Client: The target is a DUF3791 domain-containing protein from Bacillota: MSQTLQFKVFCIEQYKNKHNMTGAETMKRFKEYGVFNYLGSFFDVLHSTGAKYIVEDIDMFIAARQ

The starting nanobody is: QVQLVESGGGLVQAGDSLRLACAASGITLRRYVVGWFRQAPGKEREYIARISFSGKITYYADSVKGRYTISRDNAKNTAYLQMNSLKPEDTANYYCAAERGDPNGTLEEDYDYWGQGTQVTVSS

Consultant: All the structures here, and every verdict on whether a mutation helps, harms or preserves binding, come from computation rather than measurement.

Client: Numbering each chain sequentially, what do F53G and I57V in the binder's CDR2 do in the first trial?

Consultant: Predicted binding is weaker. In the starting design, F53 lies against target Y38, M60, F61 and A64, and I57 against F42, L46 and D57. The variant cannot be placed reliably. Both mutations remove nonpolar bulk, a plausible cause, but their effects cannot be separated.

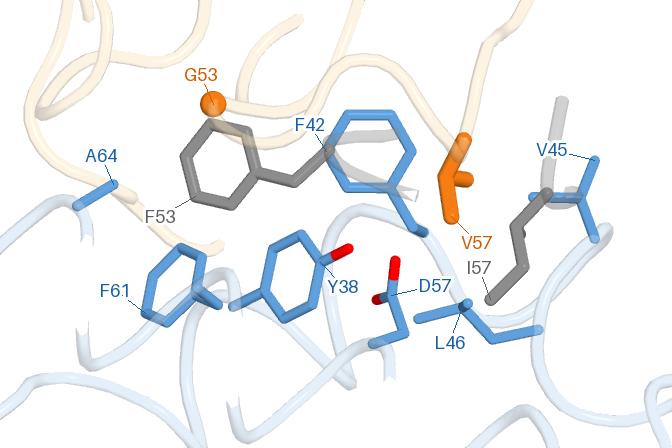
Binder mutations F53G and I57V near target Y38, F42, L46 and F61, with old side chains gray, new ones orange and target residues blue. Here and below, any dashes link polar atoms that lie close in one sampled model; the text counts only contacts that most of the models share.

Client: What about R31I in CDR1 together with I57F?

Consultant: The pair is expected to enhance affinity and becomes the parent, the design that further mutations build on. Binder R31 hydrogen-bonds to the backbone of target A64, which I31 only grazes. F57 keeps contact with target F42 and D57 and trades L46 for V45, Y53 and I54. Binder T58 and R100 also gain backbone hydrogen bonds, to target F43 and R65 respectively. A broad ring suits this largely nonpolar patch, though neither mutation is isolated.

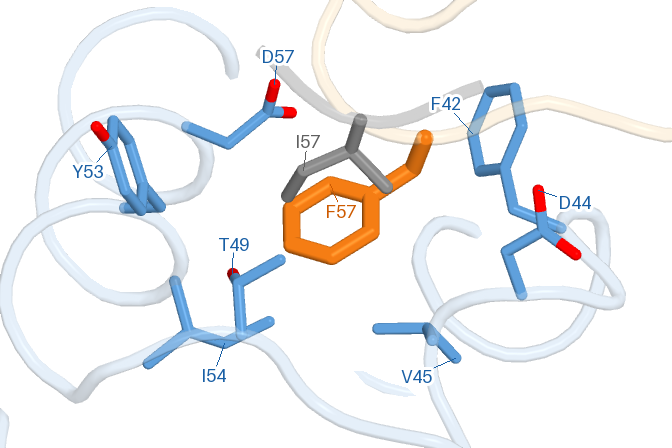
I57F beside target F42, V45, Y53 and I54.

Client: And I31N on that parent?

Consultant: It is less likely to bind, by the model. Either side chain only brushes target A64, so local contacts do not explain the result. Elsewhere, binder T58 loses its backbone bond to F43, which may matter, although binder R50 gains a hydrogen bond to S41 and binder K65 a salt bridge with D44.

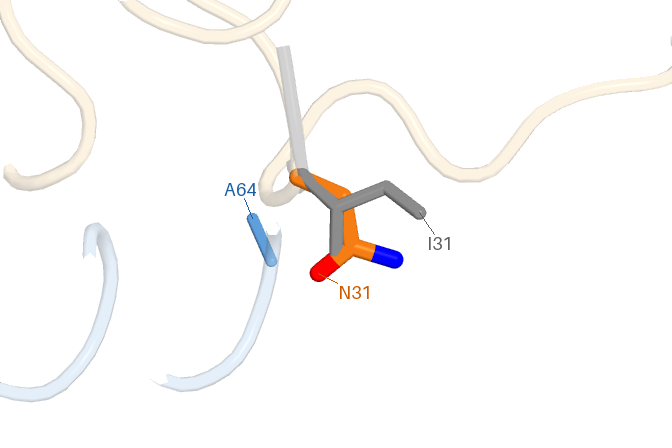
I31N next to target A64.

Client: Suppose I31N comes with F57T.

Consultant: Predicted binding is much weaker, and no dependable binding arrangement emerges. Since I31N alone costs less, F57T probably adds the damage. A small, polar threonine cannot cover target F42, V45, Y53 and I54 as the ring does.

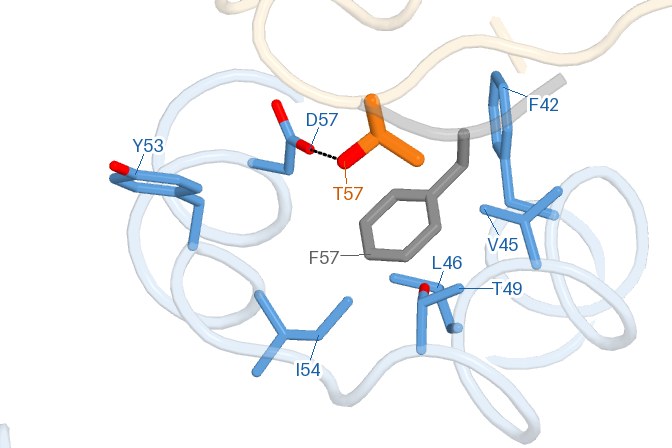
F57T among target F42, V45, Y53 and I54.

Client: How does I31N fare alongside S52F in CDR2?

Consultant: This variant is more likely to bind, by the model, and both mutations carry forward. Binder S52 touches target F42 and hydrogen-bonds to D57; F52 gives up that bond but nestles among Y38, F42, V45 and L46. N31 now rests on A64. Its neighbours adjust around the new ring: binder F53 leaves A64 and switches its backbone bond from Y38 to D57, while F57 exchanges F42 for L46. Because I31N alone is unfavorable, the gain probably comes from F52 filling a hydrophobic site.

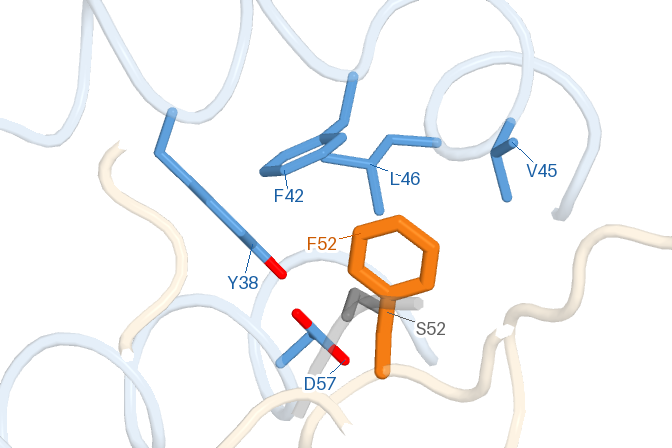
S52F with target Y38, F42, V45, L46 and D57.

Client: What happens with F53Y and Y59R, both in CDR2?

Consultant: They are expected to reduce affinity sharply. Binder Y53 keeps the phenylalanine's contacts with target Y38, D57, M60 and F61. Binder Y59 skims V45, and R59 skims D44 and V45 without forming a salt bridge. Binder P103 loses contact with F42, but these small shifts hardly explain so large a drop.

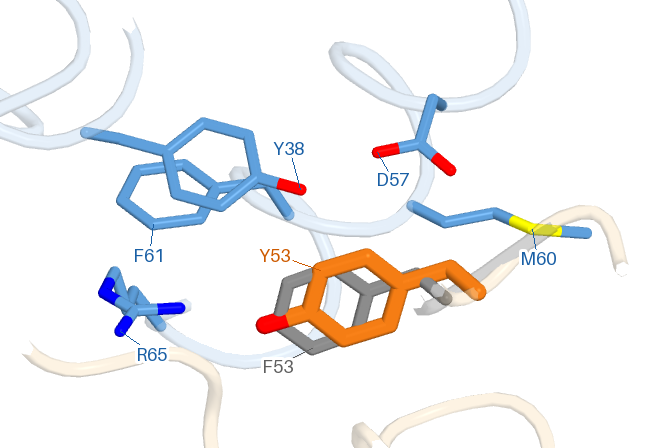
F53Y near target Y38, D57, M60 and F61.

Client: And F57I with P103L in CDR3?

Consultant: Predicted binding is far weaker. Isoleucine retains target L46, Y53 and D57 but lacks the ring's reach to V45, T49 and I54. Binder P103 sits against S41 and F42, which leucine scarcely meets, and binder S54 loses a hydrogen bond to D57. A new salt bridge from binder K56 to E56 and contact from Y59 to V45 evidently do not compensate. Either mutation could be responsible.

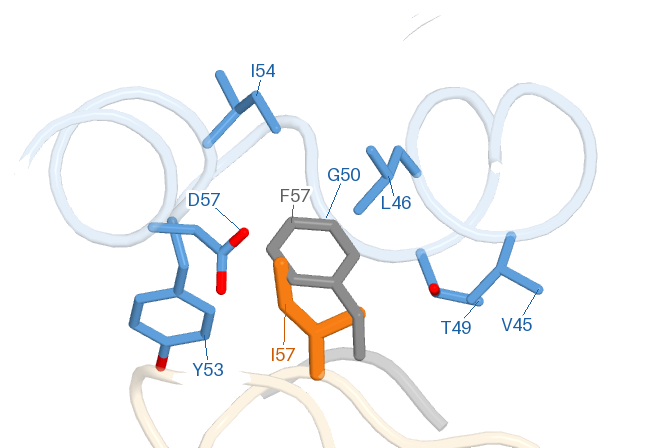
F57I facing target V45, L46, T49, Y53 and I54.

Client: What does N31S with P103K give?

Consultant: A design much less likely to bind, by the model. Binder S31 still rests on target A64, but K103 leaves S41 and hardly reaches F42, and binder F52 slips off L46. Swapping compact, rigid proline for flexible, charged lysine is the likelier culprit, though this trial does not isolate it.

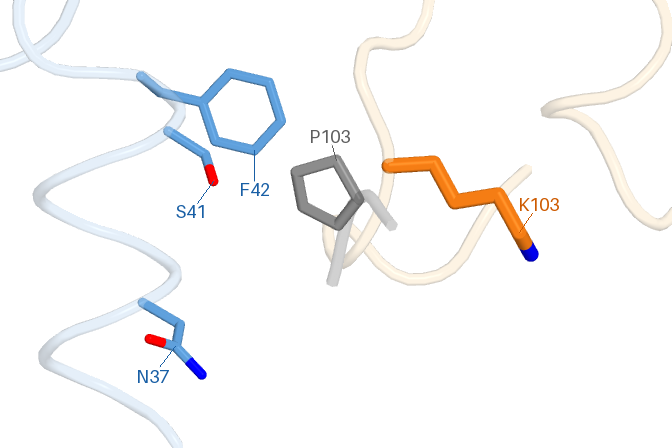
P103K beside target N37, S41 and F42.

Client: How about S54N alone, in CDR2?

Consultant: It is expected to reduce affinity. Binder S54 hydrogen-bonds to target D57 through both its side chain and its backbone. Asparagine bonds instead to E56 and the backbone of target Y53, and binder F53 also loses its hold on D57. The short hydroxyl seems to have the right reach to seat this loop around the carboxylate.

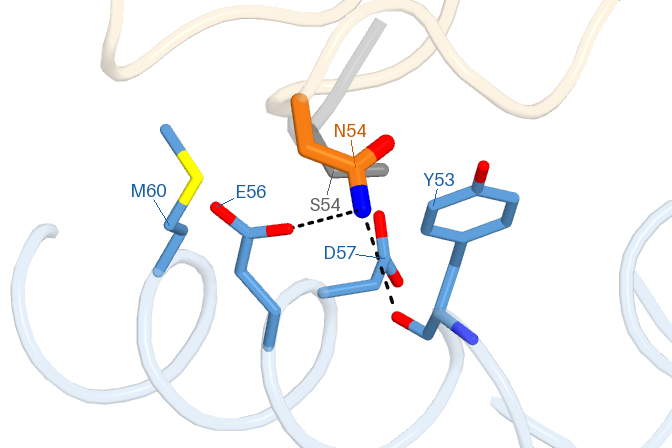
S54N near target Y53, E56 and D57.

Client: What does F53N do?

Consultant: Predicted binding is much weaker, and the model finds no trustworthy placement. The parent's F53 lies across target Y38, D57, M60 and F61. A small polar amide presumably leaves this mostly hydrophobic surface poorly covered.

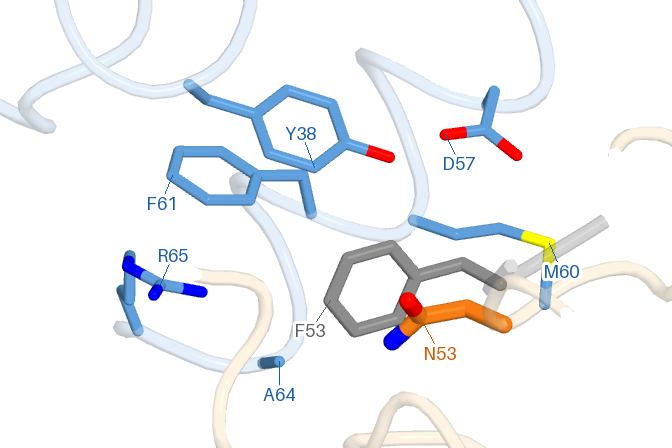
F53N, laid onto the parent's pose, with target Y38, D57, M60 and F61.

Client: And V33L in CDR1?

Consultant: That is expected to enhance affinity greatly, and it becomes the parent. Binder V33 has no consistent target contact by this stage, whereas the longer leucine reaches F42. It likely closes a gap around that ring, which binder R50, F52 and P103 also touch.

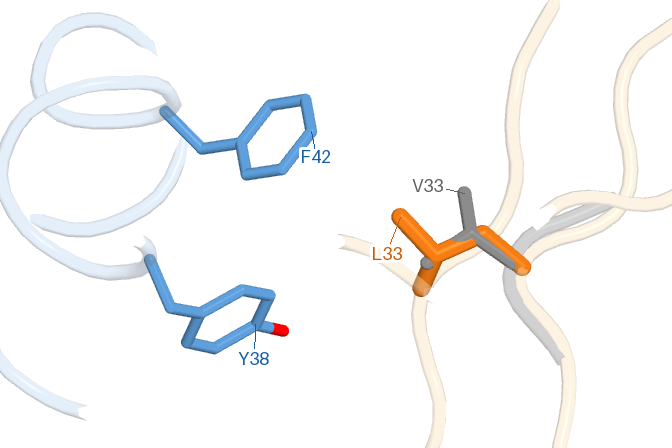
V33L beside target Y38 and F42.

Client: What comes of F53I with Y59F?

Consultant: The pair is less likely to bind, by the model. Binder I53 keeps target M60 and F61 but loses Y38 and D57, including the backbone hydrogen bond, and binder S54 leaves E56. F59 meets V45 more fully than tyrosine does. The losses suggest that position 53 needs a ring's breadth as well as hydrophobicity, although Y59F may contribute.

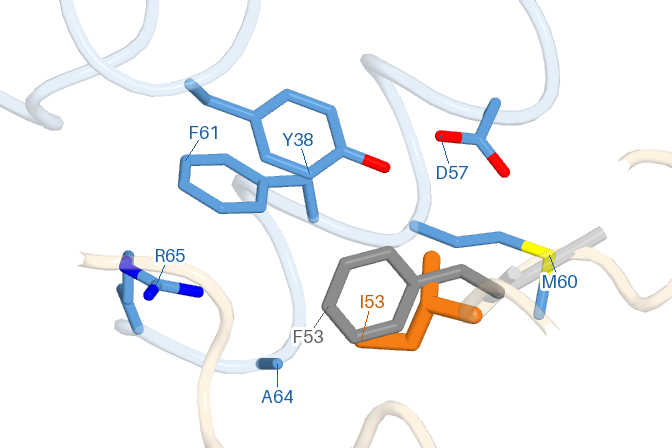
F53I with target Y38, D57, M60 and F61.

Client: And F53Y by itself?

Consultant: Predicted binding is about the same, so the parent stays. Tyrosine preserves the ring's contacts and the backbone bond to target D57, and adds a hydrogen bond to R65 for no clear benefit. This points to Y59R as the trouble in the earlier pairing, though that parent lacks L33.

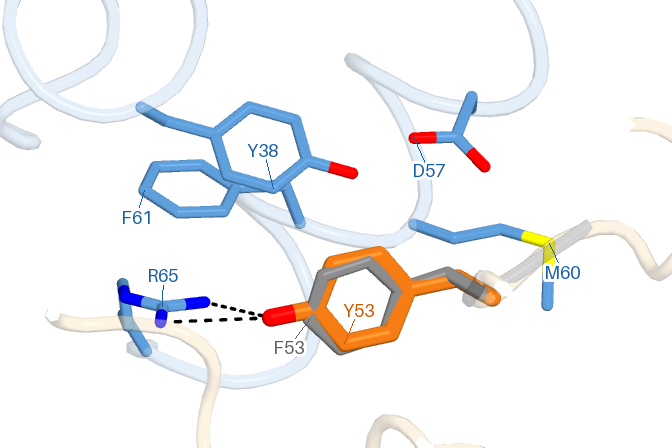
F53Y near target Y38, M60, F61 and R65.

Client: What about R50Q and F52V in CDR2?

Consultant: Together they are expected to reduce affinity severely, leaving the complex without a reliable arrangement. In the parent, binder R50 leans on target F42, and F52 spans Y38, F42, V45 and L46. Valine is probably too short to fill that site, but R50Q may share the blame.

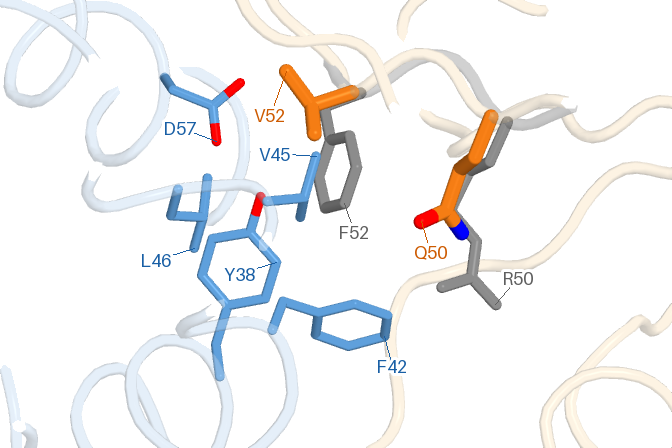
F52V and R50Q near target Y38, F42, V45 and L46.

Client: What does D102G do in CDR3?

Consultant: It makes predicted binding far weaker. Binder D102 has only glancing contact with target N37 and R65, and glycine with F42 and R65. However, neighbouring P103 comes away from S41 and F42. The aspartate may help shape the loop, which a flexible glycine would loosen.

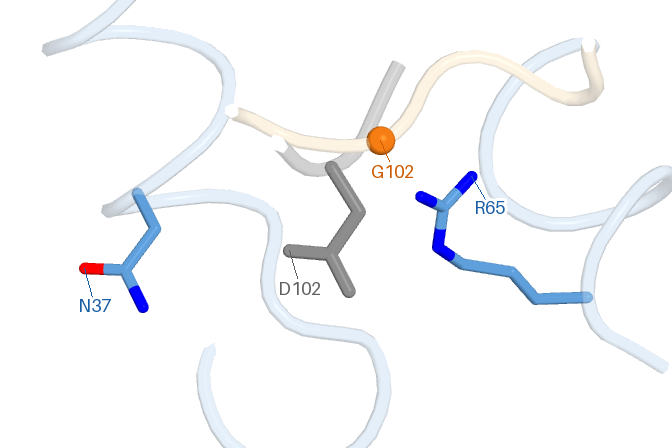
D102G beside target N37 and R65.

Client: And G101P in the same loop?

Consultant: That variant is much less likely to bind, by the model. Binder G101 lies lightly by target Y38, F42, F61 and R65. Proline gains contact with F61 and a backbone bond to R65, and binder L107 reaches S41 and F42. But P103 moves from those residues to R65, and binder R100 loses its backbone bond to R65. Proline's restricted backbone apparently forces a poorer loop shape despite the new contacts.

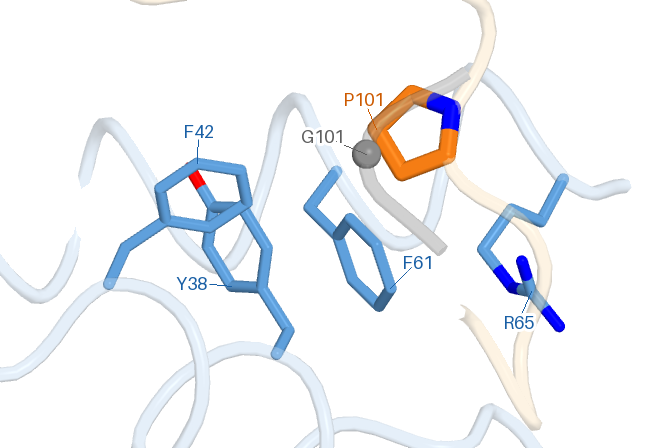
G101P among target Y38, F42, F61 and R65.

Client: Which design is best overall?

Consultant: The one carrying R31N, V33L, S52F and I57F. Its predicted binding is far stronger than the starting design's, and its interface is modelled with confidence.

Its sequence is: QVQLVESGGGLVQAGDSLRLACAASGITLRNYLVGWFRQAPGKEREYIARIFFSGKFTYYADSVKGRYTISRDNAKNTAYLQMNSLKPEDTANYYCAAERGDPNGTLEEDYDYWGQGTQVTVSS

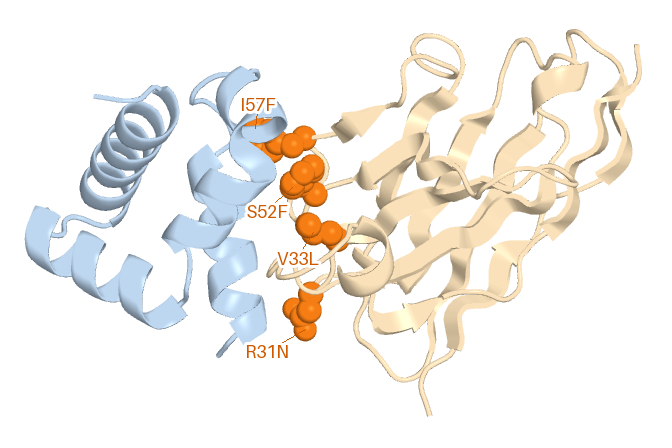
The final complex, with the target pale blue, the binder pale orange and side chains that differ from the start as orange spheres.

Client: So what does this target want from a binder?

Consultant: The predictions favor broad nonpolar coverage of its helical face, led by aromatic rings in CDR2. Binder F52 fills the site formed by target Y38, F42, V45 and L46. Phenylalanine or tyrosine at 53 covers Y38, M60 and F61, and F57 spreads from V45 and L46 to Y53 and I54. In CDR1, leucine at 33 supplies the length to reach F42, while position 31, beside A64, shows no clear preference.

They also favor a small serine at 54 to hydrogen-bond with target D57, and keeping G101, D102 and P103 so that CDR3 holds its proline against S41 and F42. Avoid small or polar replacements for the rings, changes that reshape CDR3, and probably arginine at 59. An extra hydrogen bond or salt bridge is not enough to raise predicted affinity here, especially when it comes at the cost of that close fit.